Biochemist: The target is a thioredoxin domain-containing protein from Sutterella: MAEILNVDEKNYDEVVLKNEKPVILALGASWCGDCRRARPFYERMAQDYEGHLVFASADSDACPNLKKELGVQHIPTMVIFKNGKPLDGRLVEVKTPSELKAFIDAGLAA

The starting antibody Fv is: VH: QVQLVQSGAEVKKPGSSVKVSCKASGGTFSISIISWVRQAPGQGLEYLGWILPIIDFAKYNEKFKGRVTITADKSTSTAYMELSSLRSEDTAVYYCARDDFDFDTDEELYYWGQGTMVTVSS VL: DVVMTQSPLSLPVTLGQPASISCRSSQSLLDTGWWTYRYWFQQRPGQSPRRLIYKVSTLDSGVPDRFSGSGSGTDFTLKISRVEAEDVGVYYCMQTSPKSSTFGQGTKLEIK

A model of the two together, with the target as the first chain:
Amino acid sequence: MAEILNVDEKNYDEVVLKNEKPVILALGASWCGDCRRARPFYERMAQDYEGHLVFASADSDACPNLKKELGVQHIPTMVIFKNGKPLDGRLVEVKTPSELKAFIDAGLAA
Amino acid sequence: QVQLVQSGAEVKKPGSSVKVSCKASGGTFSISIISWVRQAPGQGLEYLGWILPIIDFAKYNEKFKGRVTITADKSTSTAYMELSSLRSEDTAVYYCARDDFDFDTDEELYYWGQGTMVTVSS
Amino acid sequence: DVVMTQSPLSLPVTLGQPASISCRSSQSLLDTGWWTYRYWFQQRPGQSPRRLIYKVSTLDSGVPDRFSGSGSGTDFTLKISRVEAEDVGVYYCMQTSPKSSTFGQGTKLEIK
């Protein structure tokens, strides 16, 4: 089954930066209603893109340095990494599964 | 008001299947998470899985691997849980629950159906 | 998966006295990711469950303020400041995450 990896500031380098596959990282928090709404969309995409993209998530409250480094101000925010570097695009406060799919497809093509 | 009305009690033989329905009224069914939970007599609650109807996406408790199927019909605002290869230990009350978010008040809303007794006996 | 363990399993209480129910997860829920949610449910005799608390400490609509929730990491607590006759029932903690959703075993609260 597709898995969403838990990332914190201790494992970020290994799970995200050193990954040979593209990685999508979602920053969010359990108190966040928009994050709660996005969860099943993210889980669906993790299933649909299994083998093509690694899905990860990080708690924005527990990762203040990573949040600052990535310039994340609103949650949920999704960032795609390739070859150890974040792509420029951000998906902020995703509302629909189509937005998420389009974001992923664009990131994979970049 | 939001209501969840489940189908009636069923008596089943071992090896057969059961399909329980859960009709929602009020709120917006398609964007609600519909969960299924069971409770064997005198026992605690056990989670089976959930569905989000708008994307037709369901997830399941691994314990029931391959035996449970959760579906939804948006046109009738009805969710279904089907459990196959029934055994005596599947005798339980089966509940659906609806998890809504009220964007006007930012409140989470959580409602339970009345339960459906499924008895598996020879 | 995450196992939720409640204590005590049986809780006889005198009317008007406080009650406390503990729930412990087998691993820190901070380590299971930010999409991990925690709830307390009440099931009165012969009834469907009712949610009491979400987001660890937020009371659901219509829940009396004598109920409170707290906790973090692995340890979560439900408290009733003054038990009333209507509080009789079984109380369940629950966690839900992308990997699994699990209930505690239940705590039966009775008036002694």

Structural biologist: Every structure and verdict here comes from prediction, not from measurement.

Biochemist: Numbering each chain sequentially, with H: for heavy, L: for light and target residues unprefixed, do L:W34R, L:T36Q and L:K55I do anything to binding?

Structural biologist: Yes, they greatly weaken predicted binding. In CDR-L1, L:W34 lies against target strands, hydrogen-bonding to the A26 and A58 backbones. L:T36 grazes S30, and L:K55 rests on W31. The variant has no reliable pose, so blaming the lost tryptophan is only an inference.

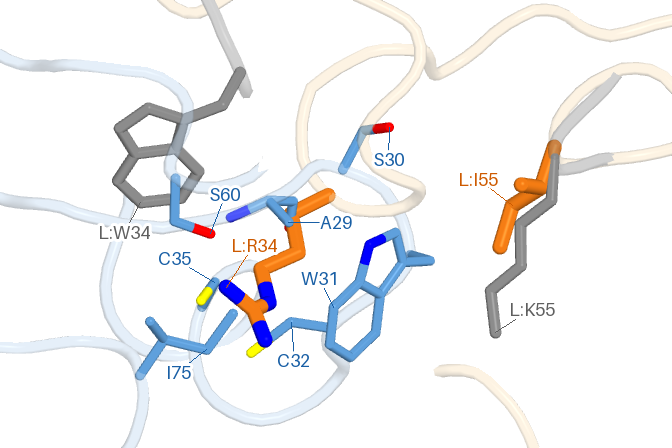
L:W34R and L:K55I are overlaid on the earlier pose near S30, W31 and C35, with old side chains gray, new ones orange and target residues blue. Dashes in these pictures mark polar contacts in a single prediction; the text follows the consensus of the predictions, so the two can differ.

Biochemist: Is the variant with H:I55L, H:K59L and L:Y37F an improvement?

Structural biologist: No, it's a large predicted step backward. H:I55 contacts F41, R44 and P97, H:K59 salt-bridges E43, and L:Y37 meets S30, R36 and R39. Leucine cannot keep that salt bridge, but the new contacts are uncertain.

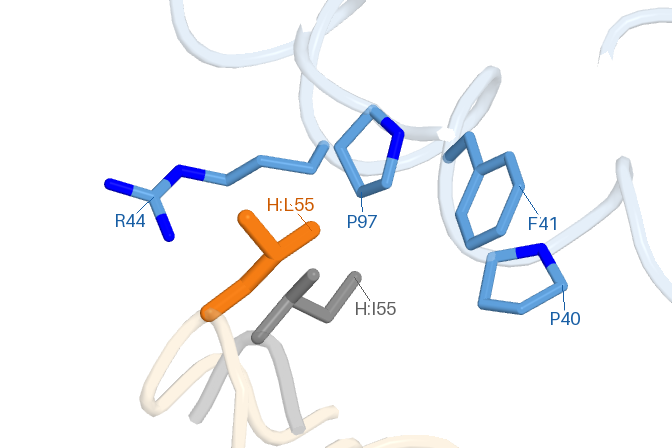
H:I55L is shown with P40, F41, R44 and P97.

Biochemist: How would you describe the impact of H:E108Y, L:D31H and L:P98K?

Structural biologist: Strongly negative, the prediction suggests. H:E108 pairs with R36, L:D31 has a backbone hydrogen bond with N6, and L:P98 touches R39 and E43. No dependable pose emerges, though removing an acid and adding lysine near arginines plausibly hurts.

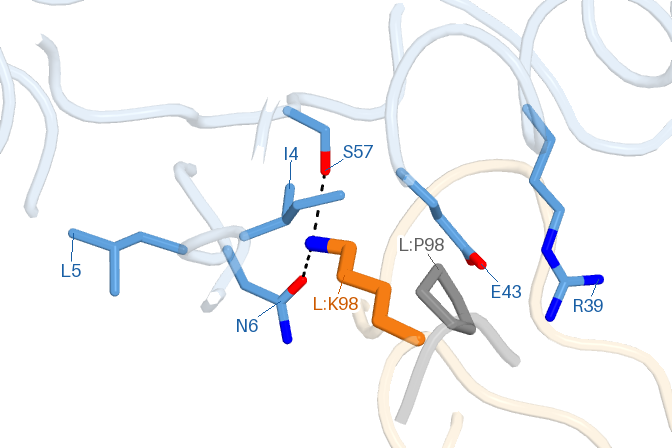
L:P98K is shown with N6, R39 and E43.

Biochemist: Do H:L52P, H:D99Y and L:T96H affect binding at all?

Structural biologist: Yes, modelled binding falls sharply. H:L52 covers P40 and F41, H:D99 salt-bridges R36, and L:T96 hydrogen-bonds to R39. The replacements cannot be placed confidently; proline might distort CDR-H2, and tyrosine lacks the charge that suits R36.

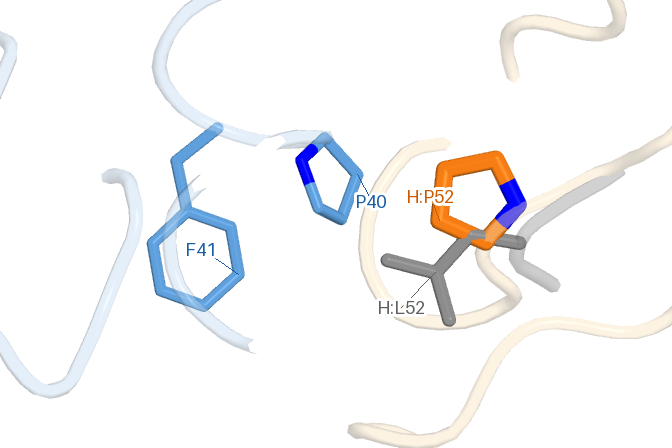
H:L52P is shown with P40 and F41.

Biochemist: Do H:E108R, L:T36A and L:Y39F improve on the incumbent, still our starting design?

Structural biologist: No, they're a predicted setback. L:T36 only brushes S30, but H:E108 and L:Y39 both hold R36. The new pose is uncertain, but reversing the charge and deleting the hydrogen-bonding hydroxyl probably leave that arginine poorly partnered.

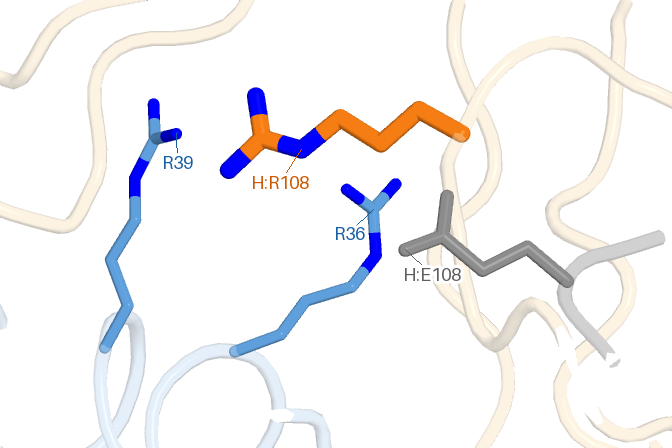
H:E108R is overlaid on the earlier pose beside R36 and R39.

Biochemist: What is the impact of L:D31S, L:T32F and L:T96D?

Structural biologist: Positive, by prediction, so this variant becomes the incumbent. In CDR-L3, threonine's hydrogen bond to R39 gives way to a salt bridge and a backbone hydrogen bond from L:D96. L:S31 keeps the bond with N6, which L:F32 still only skims. Elsewhere, H:F101 gains R37 and L:P98 loses E43. Charge pairing is the likeliest benefit, although no substitution is isolated.

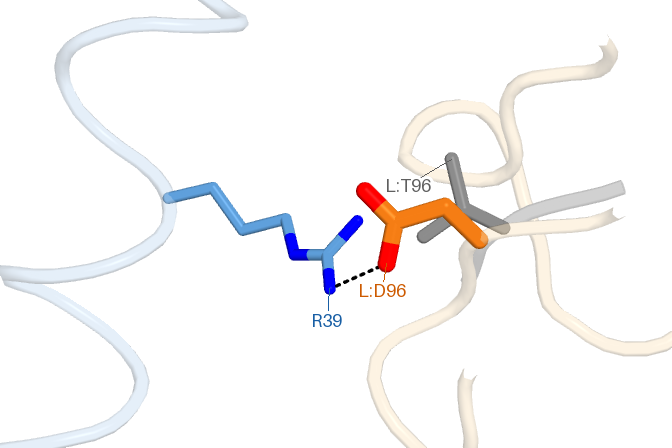
L:T96D is shown with R39.

Biochemist: Do L:S31K, L:Y37I and L:S97N change binding?

Structural biologist: Yes, they're expected to weaken it. L:K31 loses the backbone bond with N6, and L:I37 keeps R36 but loses S30, perhaps lacking the ring's reach. Position L:97 grazes R39 either way. A new salt bridge between L:K99 and E3 apparently cannot compensate.

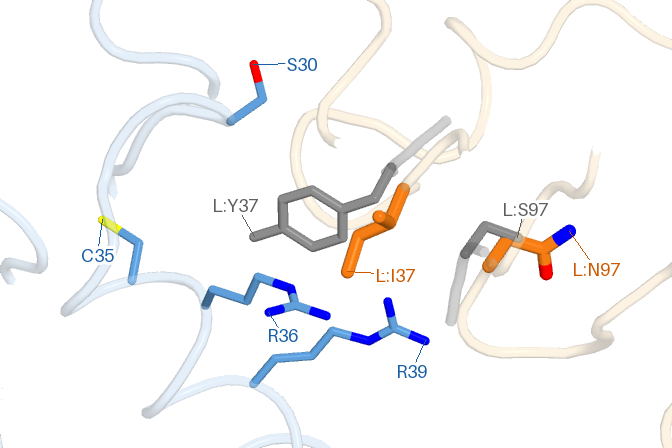
L:Y37I and L:S97N are shown with S30, R36 and R39.

Biochemist: Does the variant with H:I55N, H:F101M and L:Y39W beat the incumbent?

Structural biologist: No, its computed binding is worse. H:N55 retains the backbone bond with R44 but loses isoleucine's packing against R44 and P97. H:M101 keeps R37 but not G33, and L:W39 leans on R36 without tyrosine's hydrogen bond. Any of these losses could matter.

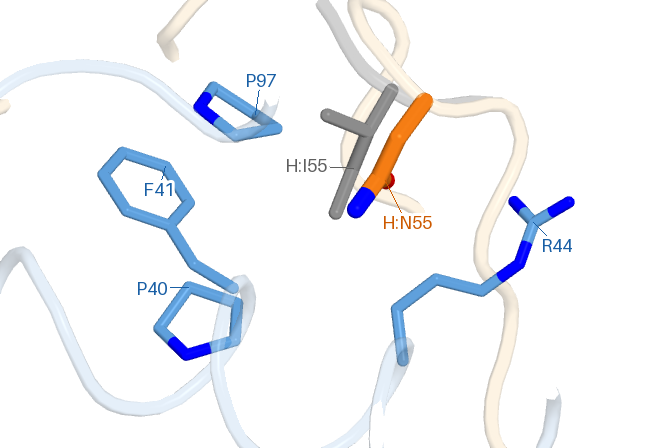
H:I55N is shown with F41, R44 and P97.

Biochemist: How would you rate H:I31N, H:F103Y and L:W35L?

Structural biologist: Favorable, in the prediction, and all three carry forward. The smaller L:L35 keeps I4, R39 and S57 while giving up A26 and Y42. H:Y103 only brushes R37 and K95, where phenylalanine packs against R37, and position H:31 has no steady contact either way. These contacts don't explain the gain.

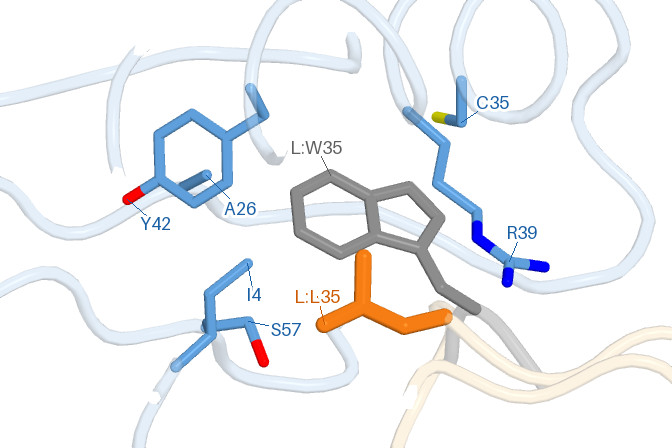
L:W35L is shown with I4, A26, R39, Y42 and S57.

Biochemist: Do H:E108V, L:Y37H and L:V56T do anything?

Structural biologist: Yes, they weaken predicted binding. H:V108 touches R36 but cannot form glutamate's salt bridge. L:H37 also touches R36, yet loses tyrosine's hydrogen bond to its backbone and the packing against S30 and R39. L:T56 drops a faint S30 contact. A looser grip on R36 seems the likely cost.

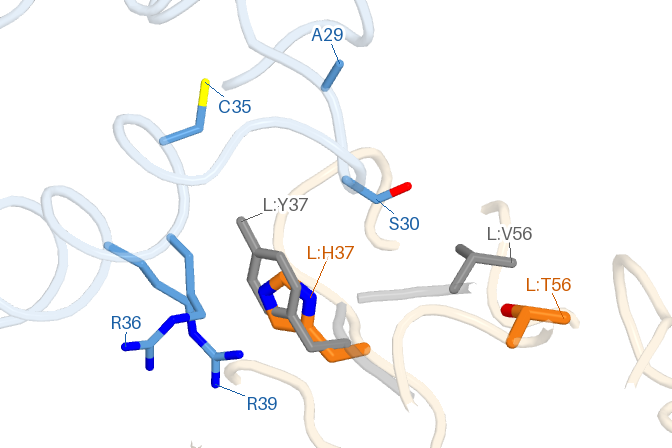
L:Y37H and L:V56T are shown with S30, R36 and R39.

Biochemist: Is the variant with H:I33M, H:F101D and L:Y39Q an advance?

Structural biologist: No, it's predicted to be far worse. H:D101 trades aromatic packing for a salt bridge with R37, while L:Q39 loses the R36 hydrogen bond and L:Y37 lets go of S30 and the R36 backbone. Position H:33 still grazes P40. A new charge pair seemingly cannot repay those losses.

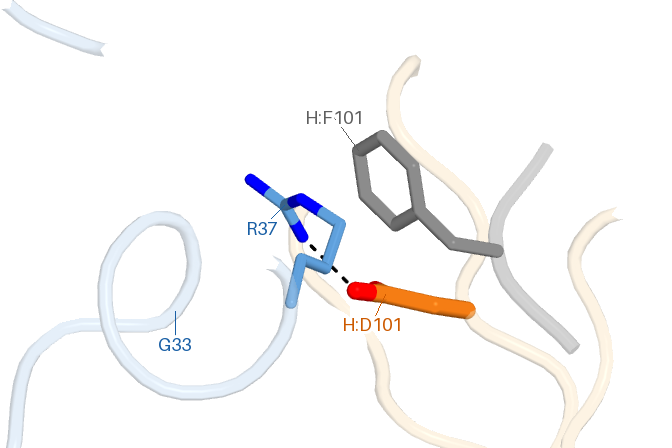
H:F101D is shown with G33 and R37.

Biochemist: What impact do the reversions L:F32T, L:L35W and L:D96T have?

Structural biologist: Very negative, as modelled. L:W35 regains Y42 but loses I4, L:T32 stays peripheral, and L:T96 offers R39 a hydrogen bond without a salt bridge. That again suggests aspartate matters, without separating it from its companions.

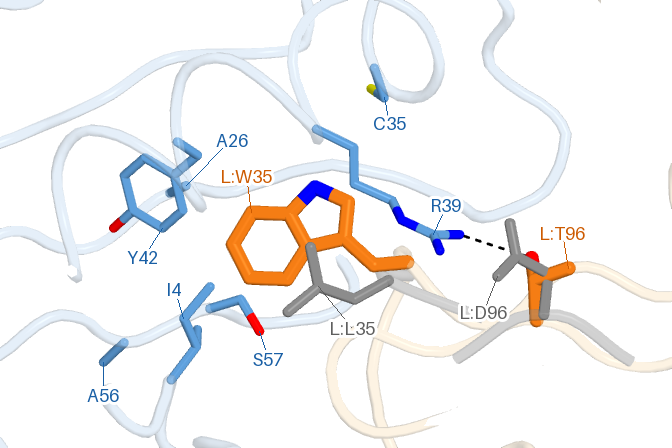
L:L35W and L:D96T are shown with I4, R39 and Y42.

Biochemist: Do H:L52F, L:W34R and L:S97G alter binding?

Structural biologist: Yes, predicted binding is much weaker, with no trustworthy pose. In the incumbent, H:L52 covers P40 and F41, L:S97 has a backbone bond with R39, and L:W34 nestles against A26, G28, A29, C35 and S57. Arginine probably suits that uncharged patch poorly, though it never appears alone.

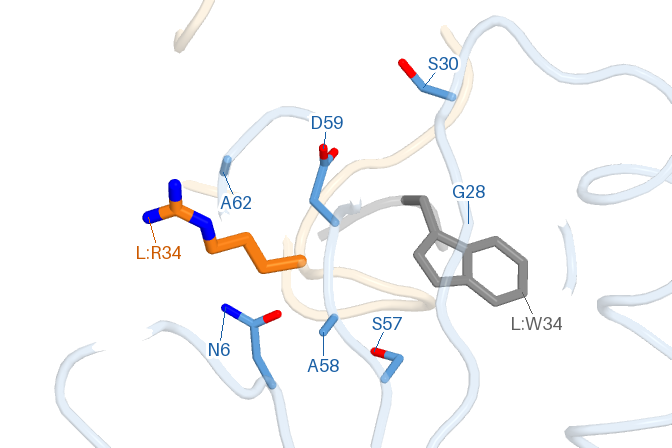
L:W34R is overlaid on the earlier pose near G28, S57 and A58.

Biochemist: Do H:F57N, H:F101Y and L:S97P improve on the incumbent?

Structural biologist: No, they're a major predicted setback. H:N57 loses the ring's packing against E43 and R44, H:I55 stops packing against R44, and L:P97 loses the backbone bond with R39. These losses apparently outweigh new hydrogen bonds from H:Y101 to D34 and a salt bridge from H:D99 to R37.

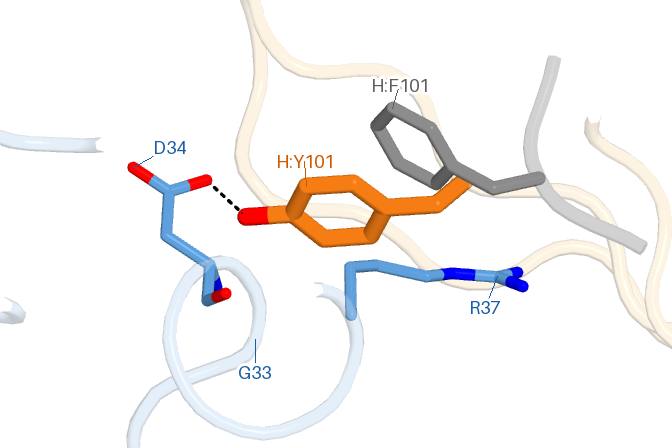
H:F101Y is shown with G33, D34 and R37.

Biochemist: Which design comes out best overall?

Structural biologist: The one carrying H:I31N, H:F103Y, L:D31S, L:T32F, L:W35L and L:T96D. Its predicted binding is far better than the start's, with moderate confidence in the interface: VH: QVQLVQSGAEVKKPGSSVKVSCKASGGTFSNSIISWVRQAPGQGLEYLGWILPIIDFAKYNEKFKGRVTITADKSTSTAYMELSSLRSEDTAVYYCARDDFDYDTDEELYYWGQGTMVTVSS VL: DVVMTQSPLSLPVTLGQPASISCRSSQSLLSFGWLTYRYWFQQRPGQSPRRLIYKVSTLDSGVPDRFSGSGSGTDFTLKISRVEAEDVGVYYCMQDSPKSSTFGQGTKLEIK

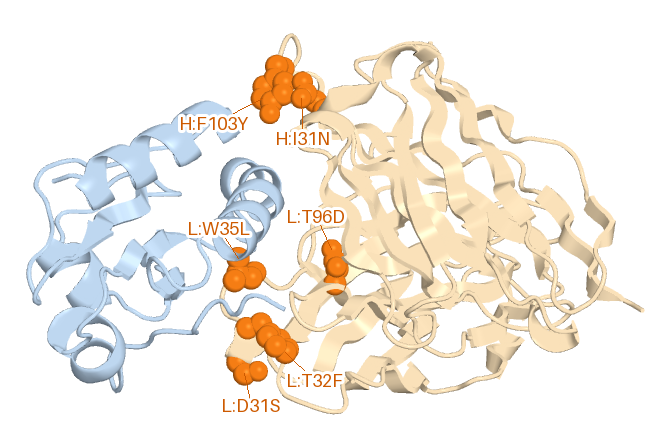
The final complex has the target pale blue, the binder pale orange and substituted side chains as orange spheres.

Biochemist: So what does this target want from a binder?

Structural biologist: The predictions favor opposite charges facing its helix: H:D99 and H:E108 at R36, L:D96 at R39, and H:K59 at E43, with tyrosines L:Y37 and L:Y39 hydrogen-bonding to R36. They also favor tryptophan at L:34 against the strands, leucine beside it, and hydrophobic H:W50, H:L52, H:I55 and H:F57 over P40 to R44.

They disfavor variants that remove those charges, put arginine at L:34, replace the tyrosines or make that hydrophobic surface polar, even when new salt bridges appear elsewhere. Since the substitutions come in groups, each individual preference remains an inference.